The target is the archaeal signal recognition particle 19 kDa protein: MSDKRVVIWPTYLDKRASRKEGRRVPRRLSVKSPKLDEIRKALEKLGFEPEIESDKAYPRRWWEGGGRITVQNVNSKGELLRAVAMKIKEMRSQ

The starting binder is a nanobody, numbered sequentially along its chain: DVQLQESGGGLVQAGGSLRLSCAASGSTISGDAAGWWRQAPGKEREFVARIYGEDIINLADSVKGRFTISIDSAENTLALQMNRLKPEDTAVYYCFAYVGRRYWGQGTQVTVSS

Backbone model:
């Protein structure tokens, strides 16, 4: 049975990124400069088993490097991305 | 510490229904996430269902439309309602919950006969 992995780039959640630069979450829900480890921890808290790919860079922000994360068993990427962004905000508040 | 205990497994005819329960002790089950995985003989562990982000539900494609996952806050239990069961649903079903870290139950056997 094949699994379908969803790719999550830090820029998807980045309040400082425009939509053209790759942001995929509404700016008000986004966070400034999300770190890969924050995304990993948020995904774990949300019940996923993230895999980190450290040597990947987002094309439109290559100078940041910093990898990406993949997860499986996602019904809606949009719901997941918003949940991750909100979880990171929660984590940063306390 | 958190402990998870599954119940409700058993033998059922194809087309039948079964309801699994997972009781949590040591913390509330409505933490960050909770769900179910399963493992059939000779196969790798397979994702079944998850509740996360308050009320977001994920279901594996193989069980969509047949299985329902829910949390009973009053009983502090996670439930998996399994309808229209098929022989390929035969597996050991494991409850999990993320409360500070991931916890697993010991598993409950579900056997679906044709």
């Amino acid at each position: 049975m094949s699994d379908k992995r969803v790719v999550i780039w830090p820029t998807y959640l980045d309040k400082r990124a425009s939509r053209k630069e790759g942001r995929r979450v509404p700016r008000r829900l986004s966070v400034k400069s999300p770190k890969l480890d924050e995304i990993r921890k948020a995904l774990e808290k949300l019940g996923f088993e993230p895999e980190i790919e450290s040597d990947k860079a987002y094309p439109r922000r290559w100078w940041e490097g910093g990898g990406r994360i993949t997860v499986q068993n996602v019904n809606s990427k949009g719901e997941l991305l918003r949940a991750v962004a909100m979880k990171i905000k929660e984590m940063r508040s306390q | 510490d958190v402990q998870l205990q599954e119940s409700g497994g058993g033998l059922v005819q194809a087309g039948g229904s079964l309801r699994l329960s997972c009781a949590a002790s040591g913390s509330t089950i409505s933490g960050d996430a909770a769900g179910w995985w399963r493992q059939a003989p000779g196969k790798e562990r397979e994702f079944v269902a998850r509740i996360y982000g308050e009320d977001i539900i994920n279901l594996a494609d193989s069980v969509k439309g047949r299985f329902t996952i829910s949390i009973d806050s009053a009983e502090n239990t996670l439930a998996l309602q399994m309808n229209r069961l098929k022989p390929e649903d035969t597996a050991v079903y494991y409850c999990f919950a993320y409360v500070g870290r991931r916890y697993w139950g010991q598993g409950t056997q579900v056997t679906v006969s044709s």

All structures and outcomes here are computed predictions, and none is a laboratory measurement.

Round 1 changes the binder's alanine 33 to serine in CDR1, with tyrosine 52 to isoleucine and glycine 53 to aspartate in CDR2. Ala33 rests against target Leu46, Gly53 grazes it, and Tyr52 lies against target Leu46, Phe48, Leu80 and Ala83. The variant shows far poorer predicted binding than the starting design, which remains the reference. No reliable pose emerges, possibly because isoleucine cannot cover that hydrophobic patch as the ring does.

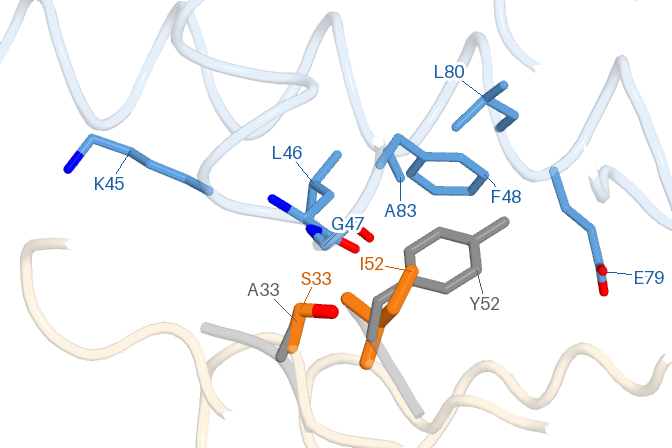
Tyrosine 52 to isoleucine and alanine 33 to serine, overlaid on the reference pose near target Leu46 and Phe48, with old side chains gray, new ones orange and target residues blue. Here and below, any dashes link polar atoms that lie close in one sampled model; a bond that most other predictions lack is treated as absent in the text.

Round 2 swaps arginine 50 to proline, tyrosine 52 to arginine and isoleucine 57 to leucine. Arg50 hydrogen-bonds to the target backbone at Gly47 and Asn73 and contacts Gly47 and Phe48; Tyr52 covers the hydrophobic patch, and Ile57 brushes target Asn75. The swaps are predicted to render the binder less potent and are dropped. In a different pose, Arg52 forms a salt bridge with target Glu90, Pro50 skims target Leu46, and Leu57 has no steady contact. The new charge pair apparently cannot replace the lost interactions.

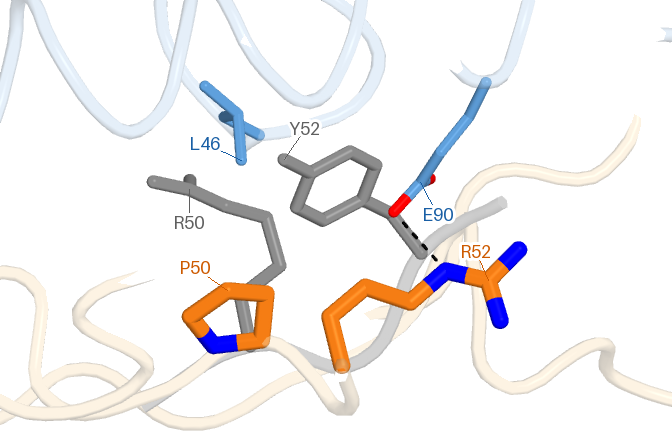
Tyrosine 52 to arginine and arginine 50 to proline near target Leu46 and Glu90, with the old binder overlaid on the new pose.

Round 3 combines arginine 50 to glutamine, isoleucine 56 to histidine and asparagine 58 to phenylalanine. Alongside Arg50's backbone bonds, Ile56 leans on target Glu79, while Asn58 bonds to the target's Asn73 backbone and touches Asn75. The variant behaves computationally as roughly equivalent to the reference, which is kept.

The pose shifts. Gln50 bonds to the target's Leu46 backbone, His56 only grazes Glu79, and Phe58 meets target Phe48, Val74, Glu79 and Leu80. Binder Trp37 and Phe47 gain contact with target Gln72, but binder Asp32 loses its salt bridge to target Lys87. Gains and losses plausibly cancel.

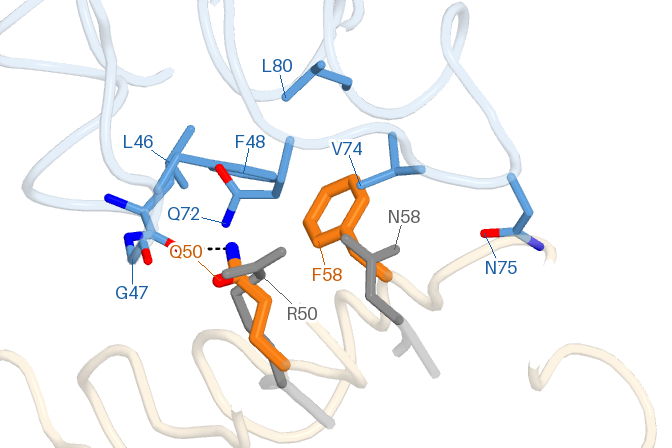
Asparagine 58 to phenylalanine and arginine 50 to glutamine near target Leu46, Phe48, Val74 and Leu80.

Round 4 takes tyrosine 52 to alanine and asparagine 58 to aspartate, at the target's hydrophobic patch and Asn73–Asn75 loop respectively. The variant shows much poorer predicted binding and no dependable pose. A methyl group probably leaves the patch uncovered, although neither swap is isolated.

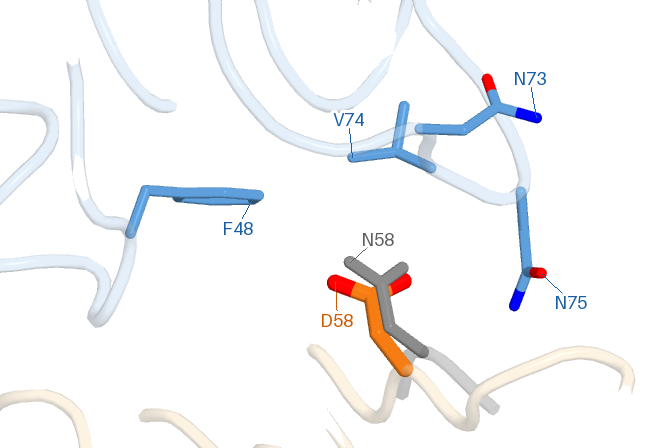
Asparagine 58 to aspartate beside target Asn73, Val74 and Asn75.

Round 5 changes tyrosine 52 to threonine, glycine 53 to serine and asparagine 58 to serine. The first two positions adjoin target Leu46, and the third meets target Asn73. These swaps render the binder far less potent in prediction, with its placement uncertain. Threonine likely offers too little nonpolar surface.

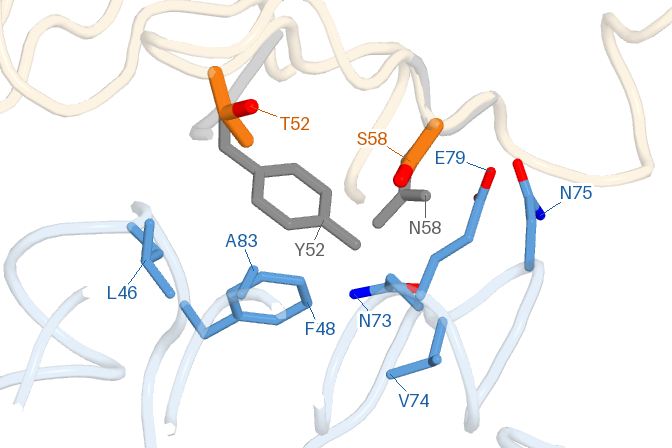
Tyrosine 52 to threonine and asparagine 58 to serine, overlaid on the reference pose near target Leu46, Phe48 and Asn73.

Round 6 swaps leucine 59 to histidine and, in CDR3, phenylalanine 96 to glutamine. Leu59 bonds through its backbone to target Asn75, and Phe96 lightly touches target Gly47. The variant is modelled as a severely compromised binder without a settled pose. These modest contacts do not explain so large a loss.

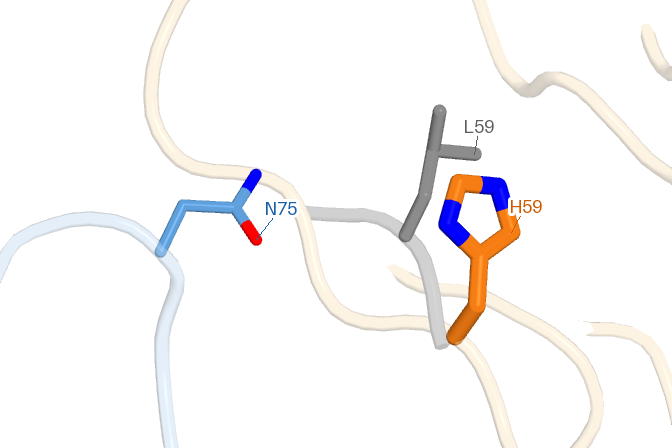
Leucine 59 to histidine beside target Asn75.

Round 7 introduces arginine 50 to lysine, tyrosine 52 to histidine and leucine 59 to valine. The original residues engage the target's Gly47 and Asn73 backbone, hydrophobic patch and Asn75, respectively. The variant shows far poorer computed binding and cannot be placed reliably. Lysine keeps the charge and histidine a ring, but they may lack arginine's branched hydrogen-bond donors and tyrosine's breadth.

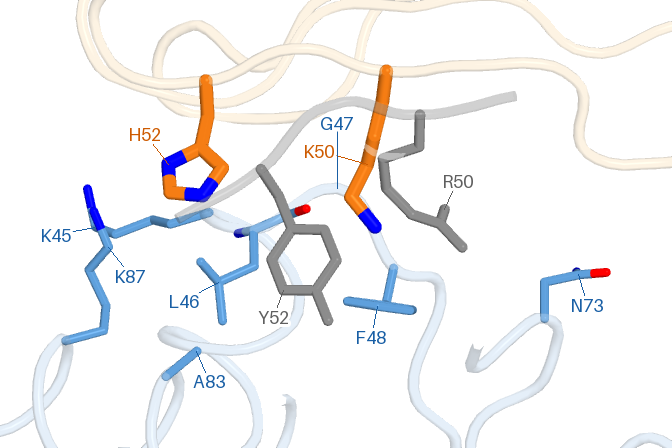
Arginine 50 to lysine and tyrosine 52 to histidine near target Leu46, Gly47, Phe48 and Asn73.

Round 8 pairs alanine 33 to serine with asparagine 58 to aspartate. Ala33 touches target Leu46, and Asn58 bonds to the target's Asn73 backbone. The pair is predicted to render the binder much less potent, leaving no credible pose. The original contacts offer no firm explanation for this response to small changes.

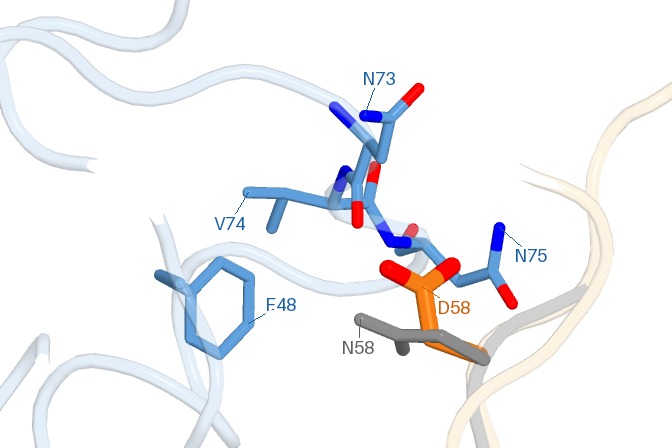
Asparagine 58 to aspartate, overlaid on the reference pose beside target Asn73 and Asn75.

Round 9 changes aspartate 32 to isoleucine, glycine 53 to proline and asparagine 58 to glutamine. Asp32 touches target Lys45 and pairs with Lys87, though it sits near the like-charged Glu90. Gly53 borders target Leu46, and Asn58 meets target Asn73. The variant behaves as a badly compromised binder in prediction, with its pose unresolved. Losing the salt bridge or constraining CDR2 with proline could contribute.

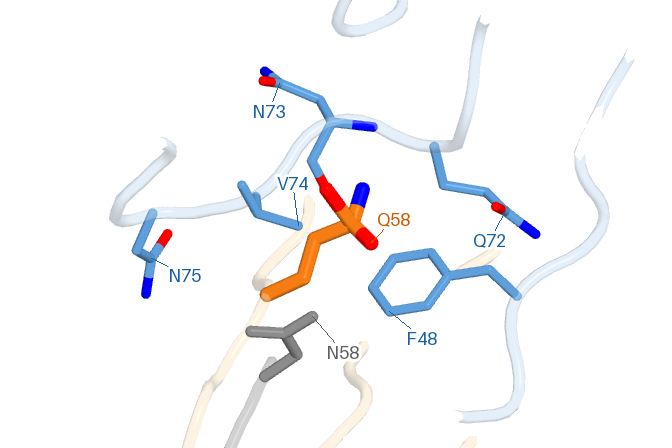
Asparagine 58 to glutamine near target Gln72, Asn73 and Asn75.

Round 10 swaps aspartate 32 to threonine, alanine 33 to valine and asparagine 58 to leucine, at contacts with target Lys87, Leu46 and Asn73 respectively. The variant shows far poorer predicted binding and no trustworthy pose. Removing Asp32's charge may matter, though round 3 loses that salt bridge without an overall penalty.

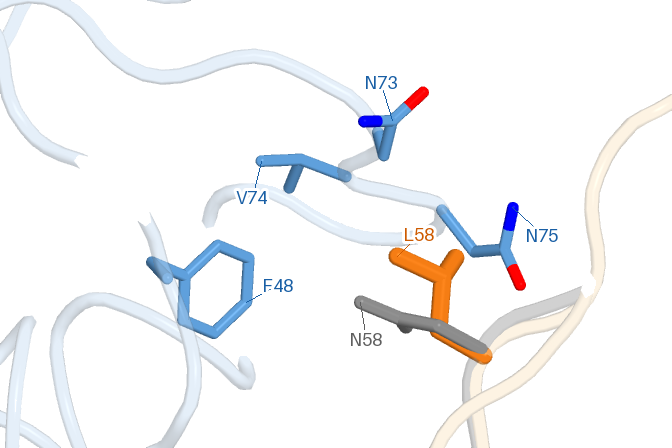
Asparagine 58 to leucine, overlaid on the reference pose near target Phe48, Asn73 and Asn75.

Round 11 combines alanine 33 to serine, isoleucine 56 to methionine and asparagine 58 to aspartate. The original residues touch target Leu46, Glu79 and the Asn73–Asn75 loop, respectively. The swaps render the binder more potent in prediction, and this variant becomes the reference.

Ser33 keeps the Leu46 contact and adds hydrogen bonds to the target backbone at Lys45 and Gly47. Met56 stays against Glu79, and Asp58 bonds to the backbone of Asn75 instead of Asn73. Binder Phe96 settles against target Gly47, while binder Arg102 loses its bond there. Only Met56 separates this variant from round 8, so it makes the difference in this combination. Its flexibility may let the polar groups align, but its contact alone does not explain the reversal.

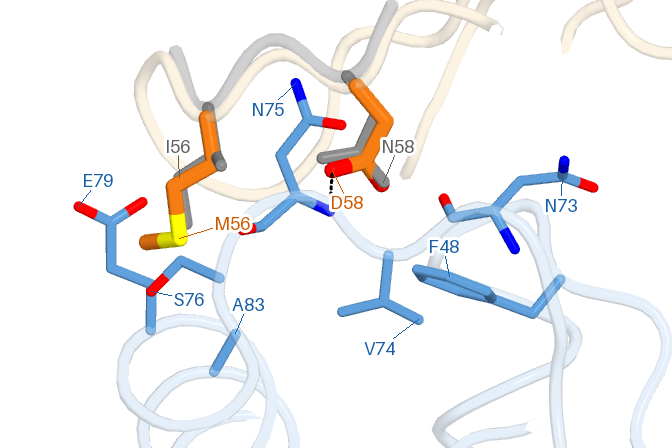
Asparagine 58 to aspartate and isoleucine 56 to methionine near target Asn73, Asn75 and Glu79.

Round 12 changes glutamate 54 to threonine in CDR2 and glycine 100 to aspartate in CDR3; neither residue steadily touches the target. The variant behaves as an improved binder in the computation and becomes the reference, carrying round 11's swaps with it. The new side chains also lack steady contacts, although binder Arg102 now rests against target Gly47. An indirect effect on loop shape is possible, but the cause is unclear.

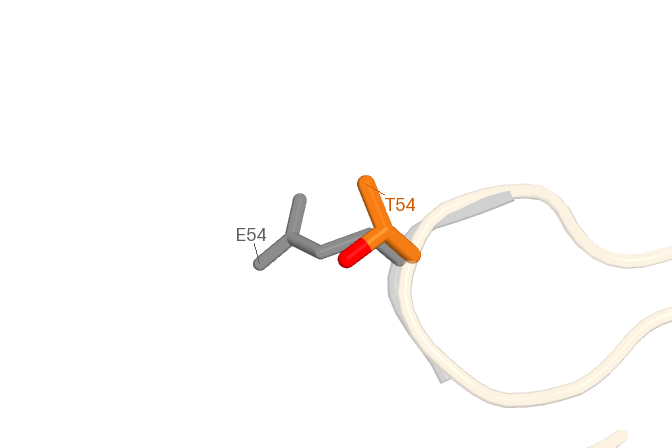
Glutamate 54 to threonine, with no target residue close enough to draw.

Round 13 applies tyrosine 52 to isoleucine and glycine 53 to aspartate to this reference, where Tyr52 still covers the hydrophobic patch and Gly53 skims target Leu46. The variant shows much poorer predicted binding and no reliable pose. The accumulated swaps apparently cannot compensate for a smaller side chain on the patch and a charge beside it.

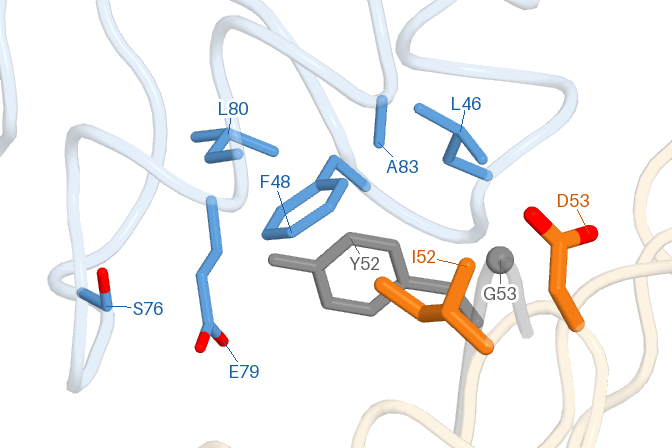
Tyrosine 52 to isoleucine and glycine 53 to aspartate near target Leu46, Phe48 and Leu80.

Round 14 pairs threonine 28 to serine with tyrosine 52 to isoleucine. Thr28 has no steady target contact, whereas Tyr52 spans the patch. The pair is expected to render the binder far less potent, and the pose is indeterminate. With Gly53 intact and the other swap conservative, the missing ring is the likeliest cause.

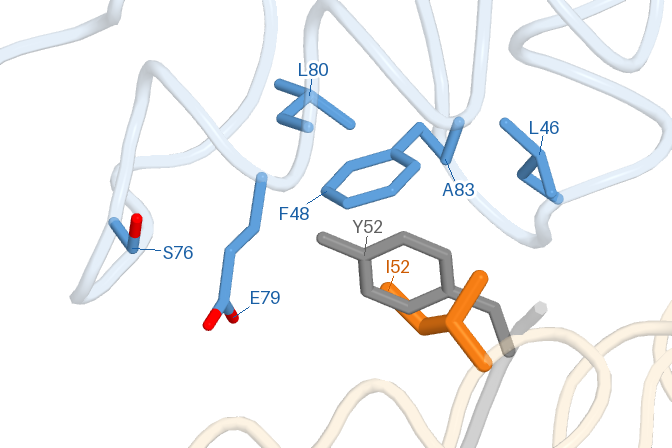
Tyrosine 52 to isoleucine facing target Leu46, Phe48, Leu80 and Ala83.

Round 15 swaps serine 30 to isoleucine, tyrosine 52 to isoleucine and glycine 53 to aspartate. Ser30 makes no lasting target contact; the other two adjoin target Leu46. The variant is modelled as a severely compromised binder with no clear placement. Added hydrophobic bulk in CDR1 does not appear to offset the CDR2 changes.

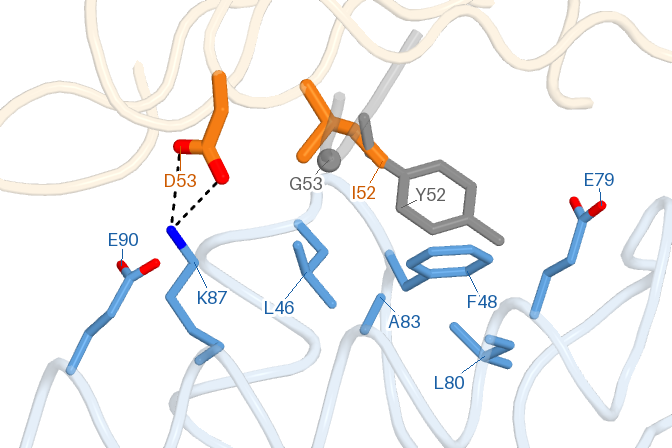
Tyrosine 52 to isoleucine and glycine 53 to aspartate near target Leu46, Phe48 and Ala83.

Round 16 combines tyrosine 52 to isoleucine, glycine 53 to aspartate and valine 99 to leucine. Tyr52 and Gly53 sit at the patch, while Val99 in CDR3 has no steady target contact. The variant shows far poorer predicted binding, again without a dependable pose, probably for the same reason as in round 13.

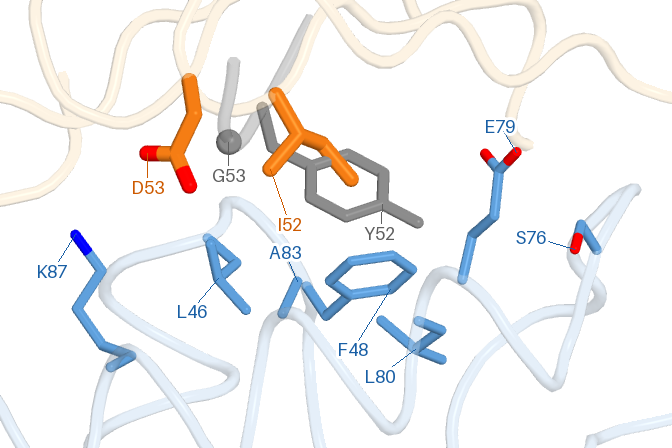
Tyrosine 52 to isoleucine and glycine 53 to aspartate beside target Leu46, Leu80 and Ala83.

The best design is the round 12 variant, carrying Ser33, Thr54, Met56, Asp58 and Asp100. Its predicted binding is far better than the starting design's, and confidence in its interface is moderate.

Its sequence is: DVQLQESGGGLVQAGGSLRLSCAASGSTISGDSAGWWRQAPGKEREFVARIYGTDMIDLADSVKGRFTISIDSAENTLALQMNRLKPEDTAVYYCFAYVDRRYWGQGTQVTVSS

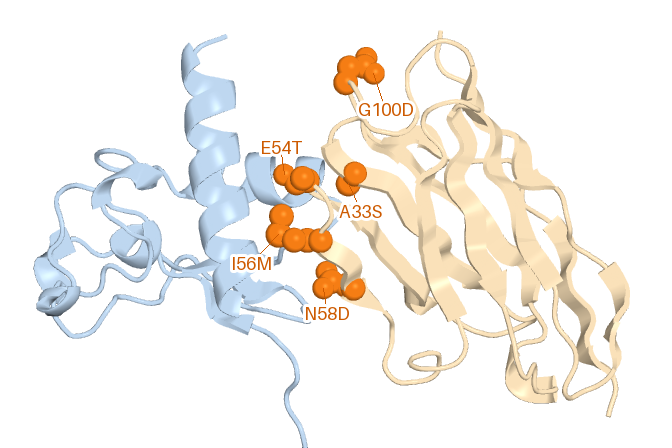
The final complex, with the target pale blue, the binder pale orange and side chains that differ from the start as orange spheres.

The predictions favor a large aromatic side chain at binder position 52, covering target Leu46, Phe48, Leu80 and Ala83. Every variant replacing this tyrosine fares worse, although none changes it alone. They also favor hydrogen bonds to the target backbone: binder Ser33 to Lys45 and Gly47, Arg50 to Gly47 and Asn73, Arg102 to Phe48, and Asp58 to Asn75. Ser33 and Asp58 are favored only together with the flexible Met56 against target Glu79, and Thr54 and Asp100 help as a pair for unclear reasons.

The best model also retains salt bridges from binder Asp32 to target Lys87 and from binder Arg45 to target Glu49. Binder Trp37, Phe47, Phe96 and Tyr98 lie against target Glu49, Asn73, Gly47 and Glu44–Lys45, respectively. The predictions argue against smaller or charged replacements for Tyr52 and against making polar swaps at 59 and 96 together. They also suggest caution with Asp32 and Gly53, whose replacements appear only in losing combinations.